Client: What is the starting design, and how does it sit on its target?

Consultant: It is a nanobody against a DUF4177 domain-containing protein from Nocardioidaceae.

Target sequence: MHDYGERIVEAAPDAVLEWLKTSAGSAGWTLLAVDDFGRGQHVTWVDAGDRSSRKAQLVAVVTPLDRGGCRVHLRER

Starting nanobody: QVQLQESGGGLVQAGGSLRLSCAVSGSISSILIMGWYRQAPGKQREFVASINNAGLALYRDSVKGRFTISRDNAKNTVYLQMNSLKPEDTAVYYCNAQKGFSFDDDSEDNYWGQGTQVTVSS

Structure prediction before any mutation:
Amino acid sequence: MHDYGERIVEAAPDAVLEWLKTSAGSAGWTLLAVDDFGRGQHVTWVDAGDRSSRKAQLVAVVTPLDRGGCRVHLRER
Amino acid sequence: QVQLQESGGGLVQAGGSLRLSCAVSGSISSILIMGWYRQAPGKQREFVASINNAGLALYRDSVKGRFTISRDNAKNTVYLQMNSLKPEDTAVYYCNAQKGFSFDDDSEDNYWGQGTQVTVSS
Repeated sequence: MHDYGERIVEAAPDAVLEWLKTSAGSAGWTLLAVDDFGRGQHVTWVDAGDRSSRKAQLVAVVTPLDRGGCRVHLRER
Repeated sequence: QVQLQESGGGLVQAGGSLRLSCAVSGSISSILIMGWYRQAPGKQREFVASINNAGLALYRDSVKGRFTISRDNAKNTVYLQMNSLKPEDTAVYYCNAQKGFSFDDDSEDNYWGQGTQVTVSS
């Protein structure tokens, strides 16, 4: 399980989500789910090329900030 | 393995324009994400703009509409066109390149330039 870090991005959460989806897609990740948890969103991808029985998942947690922008935390599980 | 060289910084009056360039040494075709960050003295480094391999740009809200990031893969170069500059834009601007989809600044897939100073006088 890898932690790919986090960043504060002072951009609208919807713009950040679209940017994340296209970036992960370019990196070979296939979108699995977008889940809204009230205080943010979880985006989950699967590695389409992963042939193991324990397919890797990439997860982004996008948390809107009170003063604008969002925190994005990226990890692989 | 990847080296980044920024250029185009300098001193400019408020309302003026600058174009930053980031020349990429090595294989730009393996770079998924290019970006610009900036840091003023005593402050944390902050996001300015990013562009991915799909050509989608993302901007910090305070620069949106004034700055434009672009990527020229044939020239191995990323640009930041900065218009309507304000004193608040004064900072060292850093080019960033990511071969992997990661926000870990210490990752072997994450590369930083040395920075170029932008100073905007009133």

Numbering runs sequentially along each chain, without an antibody scheme. The binder's CDR1 and CDR2 lie against the target helix bearing W19, while CDR3 pairs with the strand around target Y4 and sets F101 and F103 among hydrophobic side chains. Framework residues reach target R7, V9 and E10. Every structure and change in binding here is predicted, not measured.

Client: With that as the reference, round one is I51V in CDR2, where the isoleucine only grazes target W19. Would this variant lose grip?

Consultant: No, its predicted grip stays about the same. Valine makes no lasting contact, so the removed carbon probably matters little. The reference is unchanged.

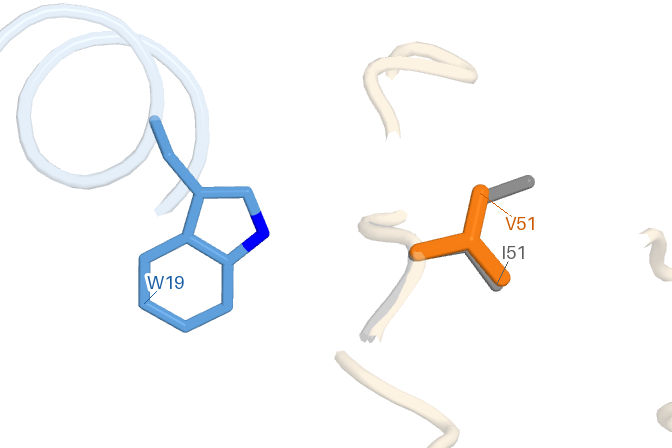
I51V beside target W19, with the old side chain gray, the new one orange and the target blue. These views use one predicted model apiece and draw its polar contacts as dashes; the text counts only contacts that most of the models share.

Client: Next come L58K, Y59V, Q98L and S102Q. Binder L58 rests on target A11, A15, V16 and W19, and S102 hydrogen-bonds to target Y4's backbone. Y59 brushes target E10 and A11, and Q98 brushes R7. Would this be a step backward?

Consultant: Yes, predicted binding worsens greatly, and no reliable placement emerges. Lysine's charge on a hydrophobic patch is a plausible cause, but no mutation is isolated.

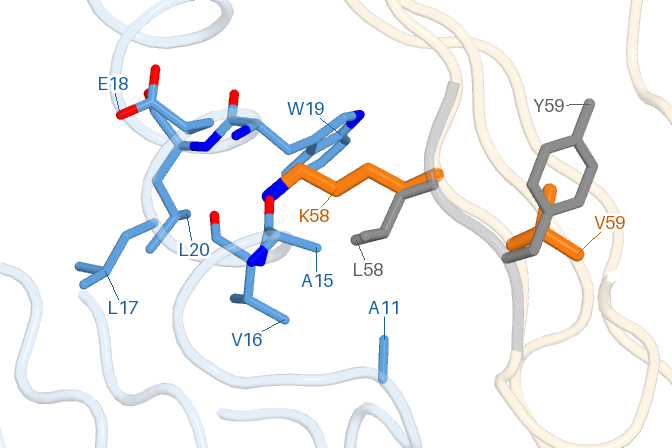
L58K and Y59V laid onto the earlier pose, near target A11, A15, V16 and W19.

Client: In CDR2, N52 hydrogen-bonds to target T22 and S23. Does N52K make the association less stable?

Consultant: Yes, it is predicted to be less stable, with an uncertain pose. A short amide suits those hydroxyls, and lysine is probably too long to replace it.

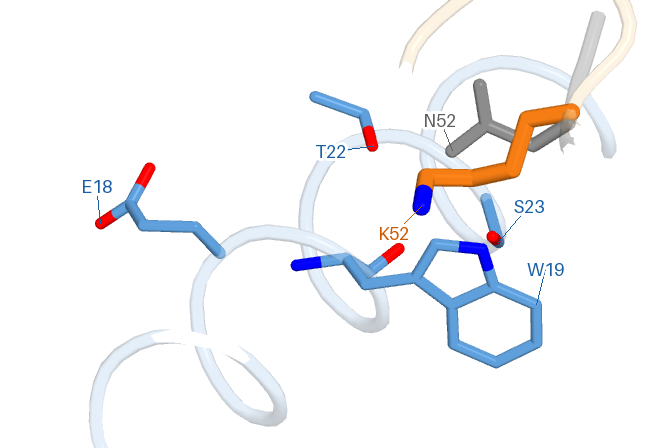
N52K laid onto the earlier pose, near target T22 and S23.

Client: Now take I33F, N52L, F103I and D105S. Binder I33 touches target W19, N52 has those hydrogen bonds, F103 lies against target G5 to R7, V72 and L74, and D105 forms a salt bridge with R7. How would you characterise the impact on the bound state?

Consultant: It is strongly destabilised in the prediction, leaving no trustworthy pose. Polar partners and an aromatic ring disappear together, so the blame cannot be divided.

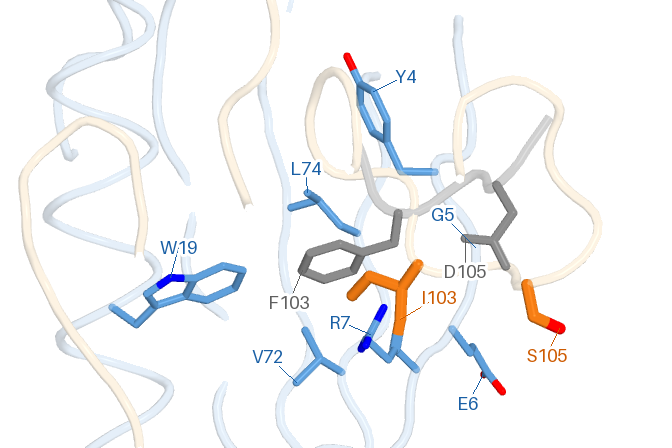
F103I and D105S, with target Y4, R7, V72 and L74.

Client: Could I33V, L56Y, Y59W and S102P weaken the interaction? Binder L56 lies along target E18, W19 and T22, while I33 meets W19, Y59 skims E10 and A11, and S102 bonds to Y4.

Consultant: Yes, they are predicted to weaken it. The first three keep their neighbours, but P102 sits by target W19 and S23 instead of Y4, and binder Y37 loses its hydrogen bond to target R7. Proline may reshape CDR3, though it is not tested alone.

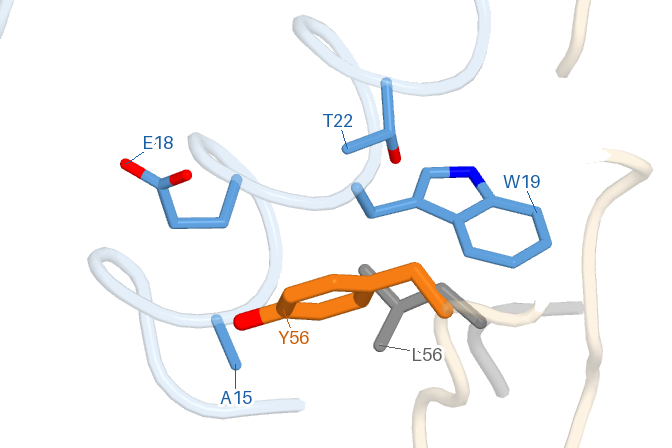
L56Y against target A15, E18, W19 and T22.

Client: Another round combines L32S, F101S, F103N and N110D. Binder L32 touches target S26 and A27, and N110 skims R7. F101 nestles among target L20, S23, A24, L58 and L74, and F103 also reaches L74. Would the grip loosen?

Consultant: Yes, the predicted grip loosens drastically, and the binder cannot be placed with confidence. Replacing hydrophobic side chains with small polar ones probably strips away much of the buried surface.

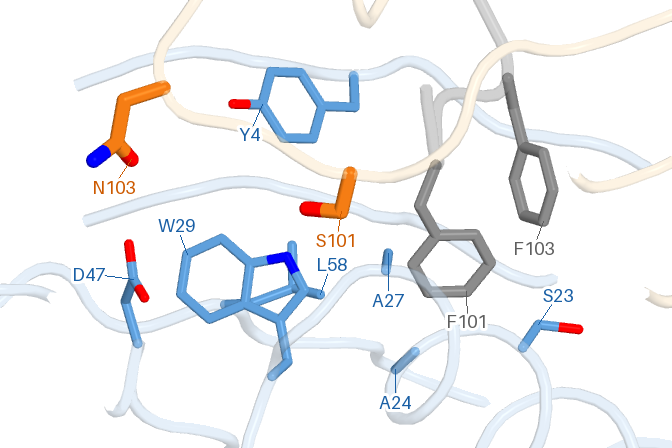
F101S and F103N laid onto the earlier pose, near target Y4, S23, A24 and L58.

Client: Would F101Y alone, in that hollow by target L20 and L74, be a step backward?

Consultant: Yes, a large one in predicted binding, with no dependable pose. Tyrosine adds only a hydroxyl, which suggests the hollow lacks room or a partner for a polar tip.

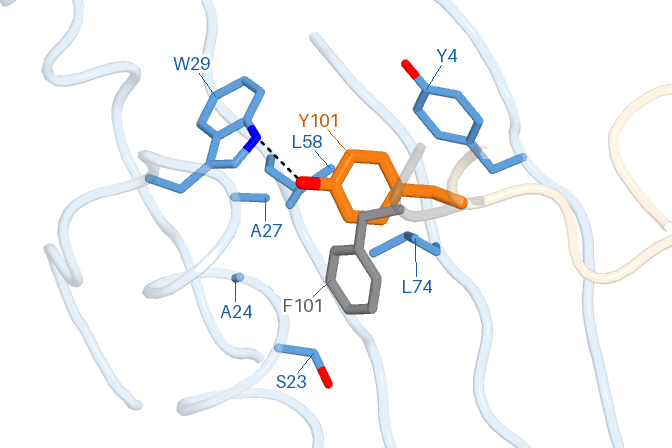
F101Y among target S23, A24, L58 and L74.

Client: In CDR2, S50 touches target W19. Does S50M make the association less stable?

Consultant: No, it is predicted to become far more stable, and this variant becomes the reference. Methionine still meets W19, and binder N52 and L56 gain contacts with it. A longer, flexible, nonpolar side chain probably covers the indole ring better than serine.

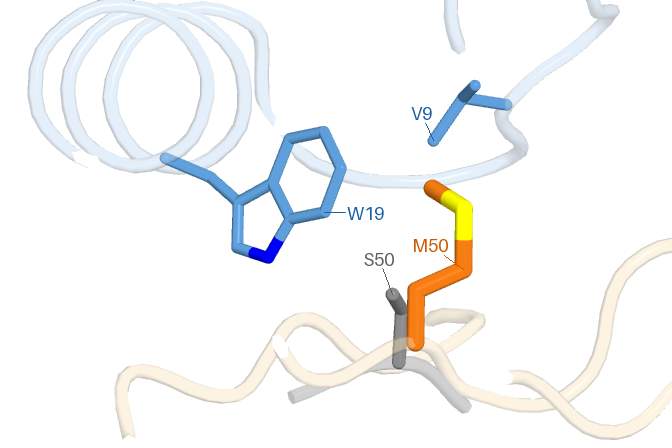
S50M beside target V9 and W19.

Client: I28, in CDR1, has no consistent contact with the target. What is the impact of I28T on the bound state?

Consultant: The modelled bound state is destabilised. Threonine makes no regular contact either, while binder L32 trades target S26 for A27 and both CDR3 phenylalanines lose some packing. The contacts do not explain why. The S50M design remains the reference.

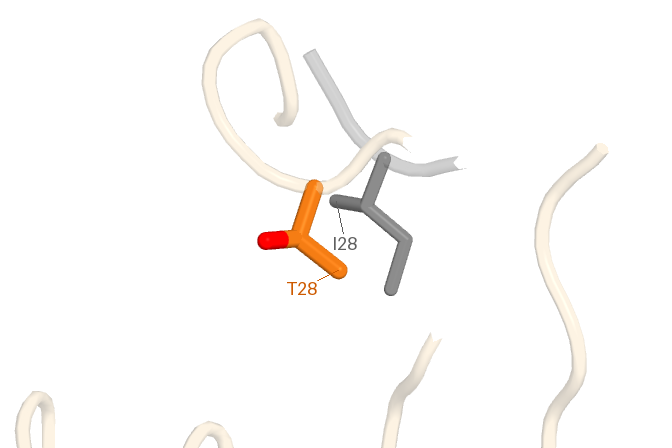
I28T, with no target residue close enough to draw.

Client: Binder F103 bonds through its backbone to target Y4 and R7, and its ring reaches V72 and L74. Could F103Y weaken the interaction?

Consultant: Yes, it is expected to weaken it severely. Tyrosine keeps the pairing with Y4 but loses V72, L74 and the bond to R7. The hydroxyl probably stops the ring from settling against those nonpolar residues.

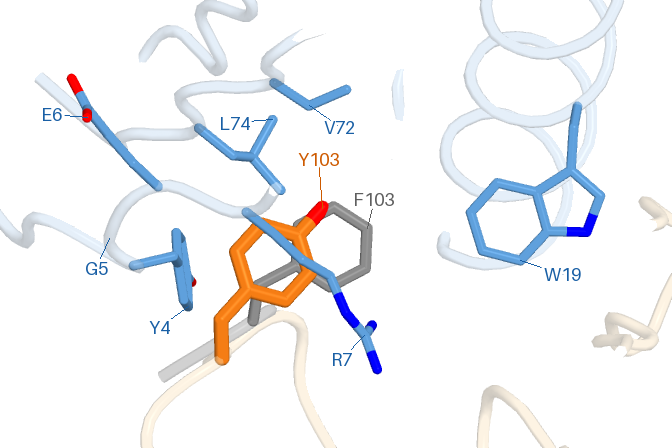
F103Y with target Y4, R7, V72 and L74.

Client: N96, at the base of CDR3, only skims target R7. Would an N96E variant lose grip?

Consultant: No, its predicted grip is about the same. Glutamate forms a salt bridge with R7, but binder F103 loses its backbone bond to that arginine, which may offset the gain. The mutation is not kept.

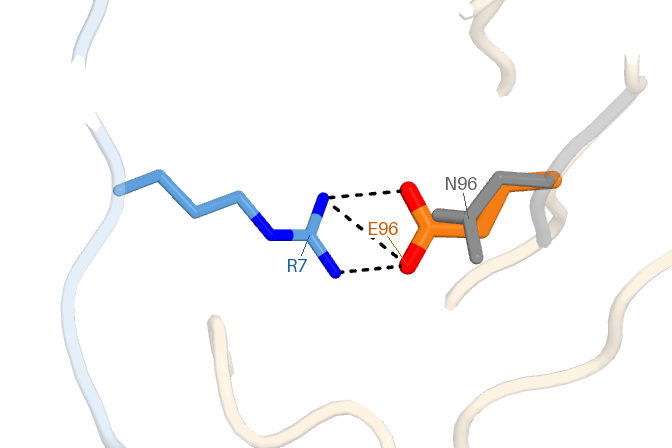
N96E beside target R7.

Client: What about M50L, F103W, D104Y and D105K? Binder M50 covers target W19, F103 reaches V72 and L74, F103 and D104 pair with Y4's backbone, and D105 bridges to R7. A step backward?

Consultant: Yes, predicted binding worsens. L50 still touches target W19, but W103 moves there too, Y104 takes over contact with L74, and K105 lies by Y4. Losing the backbone pairing with Y4 and the salt bridge is a likely cost, though no mutation is singled out.

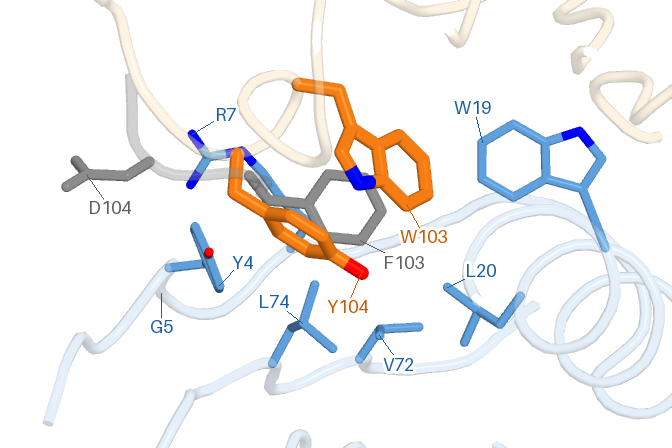
F103W and D104Y with target Y4, R7, W19 and L74.

Client: Then there are I51V, L56H, F101L and S102D. Binder I51 grazes target W19, L56 lines E18, W19 and T22, F101 fills the hollow by L74, and S102 bonds to Y4. Is the association less stable?

Consultant: No, it is predicted to be more stable, and all four enter the reference. H56 keeps leucine's contacts and adds a hydrogen bond to target T22. L101 touches a smaller area, at target S23, A24 and L74, and D102 leans on Y4 without serine's hydrogen bond. Binder Q98 also bonds to target R7. The histidine may help, but the credit belongs to the set.

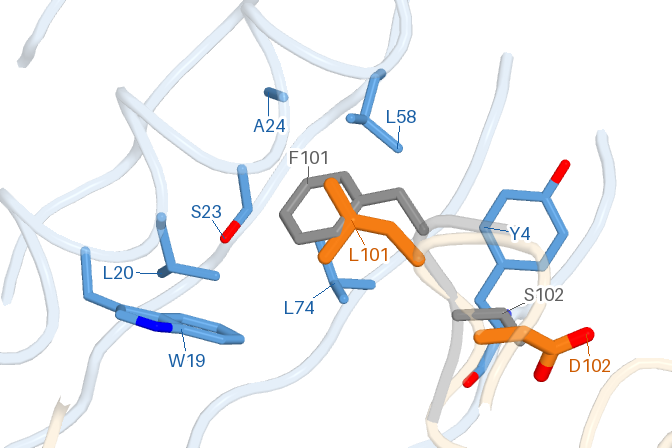
F101L and S102D with target Y4, S23, A24 and L74.

Client: With L101 against target S23, A24 and L74, how would you characterise the impact of L101R?

Consultant: The predicted bound state is greatly destabilised. The binder shifts, and arginine leaves the hollow for target H2 and a salt bridge with E76. As with tyrosine, the site seems to reject a polar end, and the new bridge does not compensate. Leucine stays.

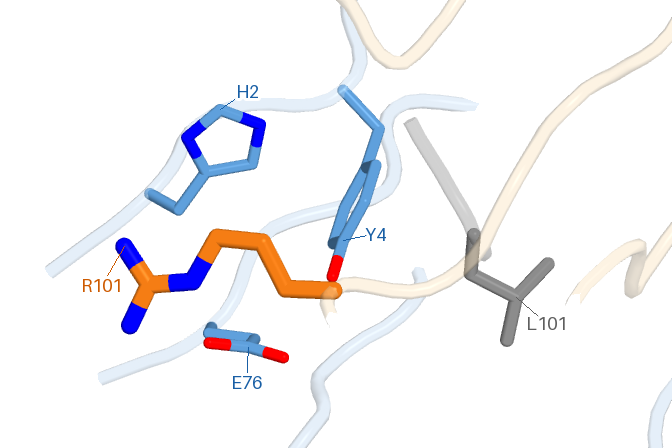
L101R near target H2, Y4 and E76, with the old binder laid onto the new pose.

Client: N96 still only brushes target R7. Could N96E weaken the interaction in the current reference?

Consultant: Unlikely; it is predicted to strengthen it, and it joins the reference. The salt bridge with R7 forms again, but this time binder F103 gains its backbone bond to R7 instead of losing it. That may explain the difference, and it suggests a charge pair's value depends on the surrounding loop.

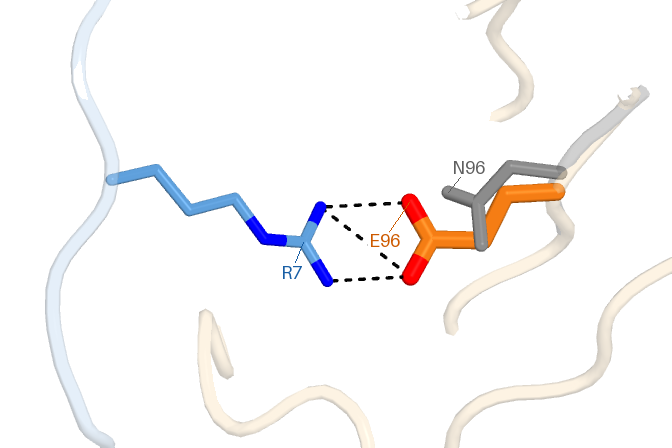
N96E next to target R7.

Client: Binder F103 holds target Y4 and R7 by its backbone and V72 and L74 by its ring. Would an F103E variant lose grip?

Consultant: Yes, its predicted grip loosens sharply, so it is set aside. Glutamate keeps no stable contact, and binder H56 slips off target E18 and W19. Even with target R7 nearby, a carboxylate apparently cannot replace a hydrophobic ring.

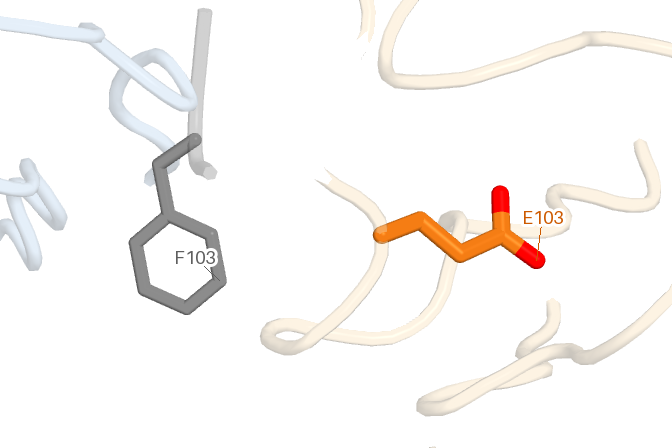
F103E, with the old binder laid onto the new pose and no target residue close enough to draw.

Client: Which design comes out best overall?

Consultant: The one carrying S50M, I51V, L56H, N96E, F101L and S102D. It is predicted to bind far better than the start, with a confidently modelled interface.

Final nanobody: QVQLQESGGGLVQAGGSLRLSCAVSGSISSILIMGWYRQAPGKQREFVAMVNNAGHALYRDSVKGRFTISRDNAKNTVYLQMNSLKPEDTAVYYCEAQKGLDFDDDSEDNYWGQGTQVTVSS

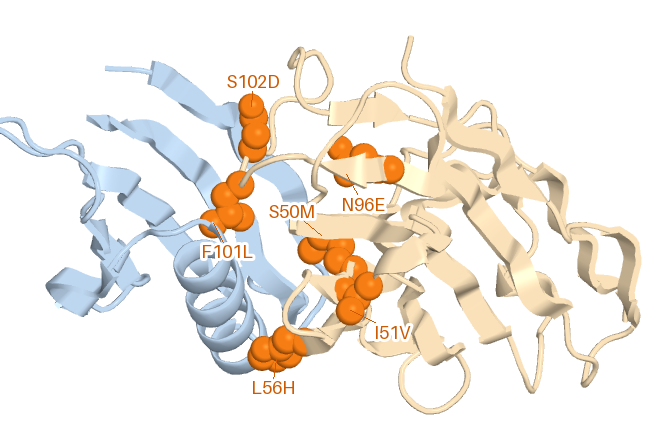
The final complex, with the target pale blue, the binder pale orange and the mutated side chains as orange spheres.

Client: So what does this target want from a binder?

Consultant: The predictions favor nonpolar cover for target W19, with methionine at binder position 50 the clearest single gain and I33 and L58 alongside. For target T22 and S23, they favor the short amide of N52, and H56 fits there too. Near target L74, they favor phenylalanine at binder position 103 and leucine or phenylalanine at 101, with the CDR3 backbone paired to target Y4. Acidic side chains at binder 105 and, in the right setting, 96 suit target R7, while binder R60 pairs with target E10.

They disfavor hydroxyls or charges at binder positions 101 and 103, lysine at 52, and combinations that break the strand pairing. Even a position outside the interface, such as binder I28, cannot be assumed free to change.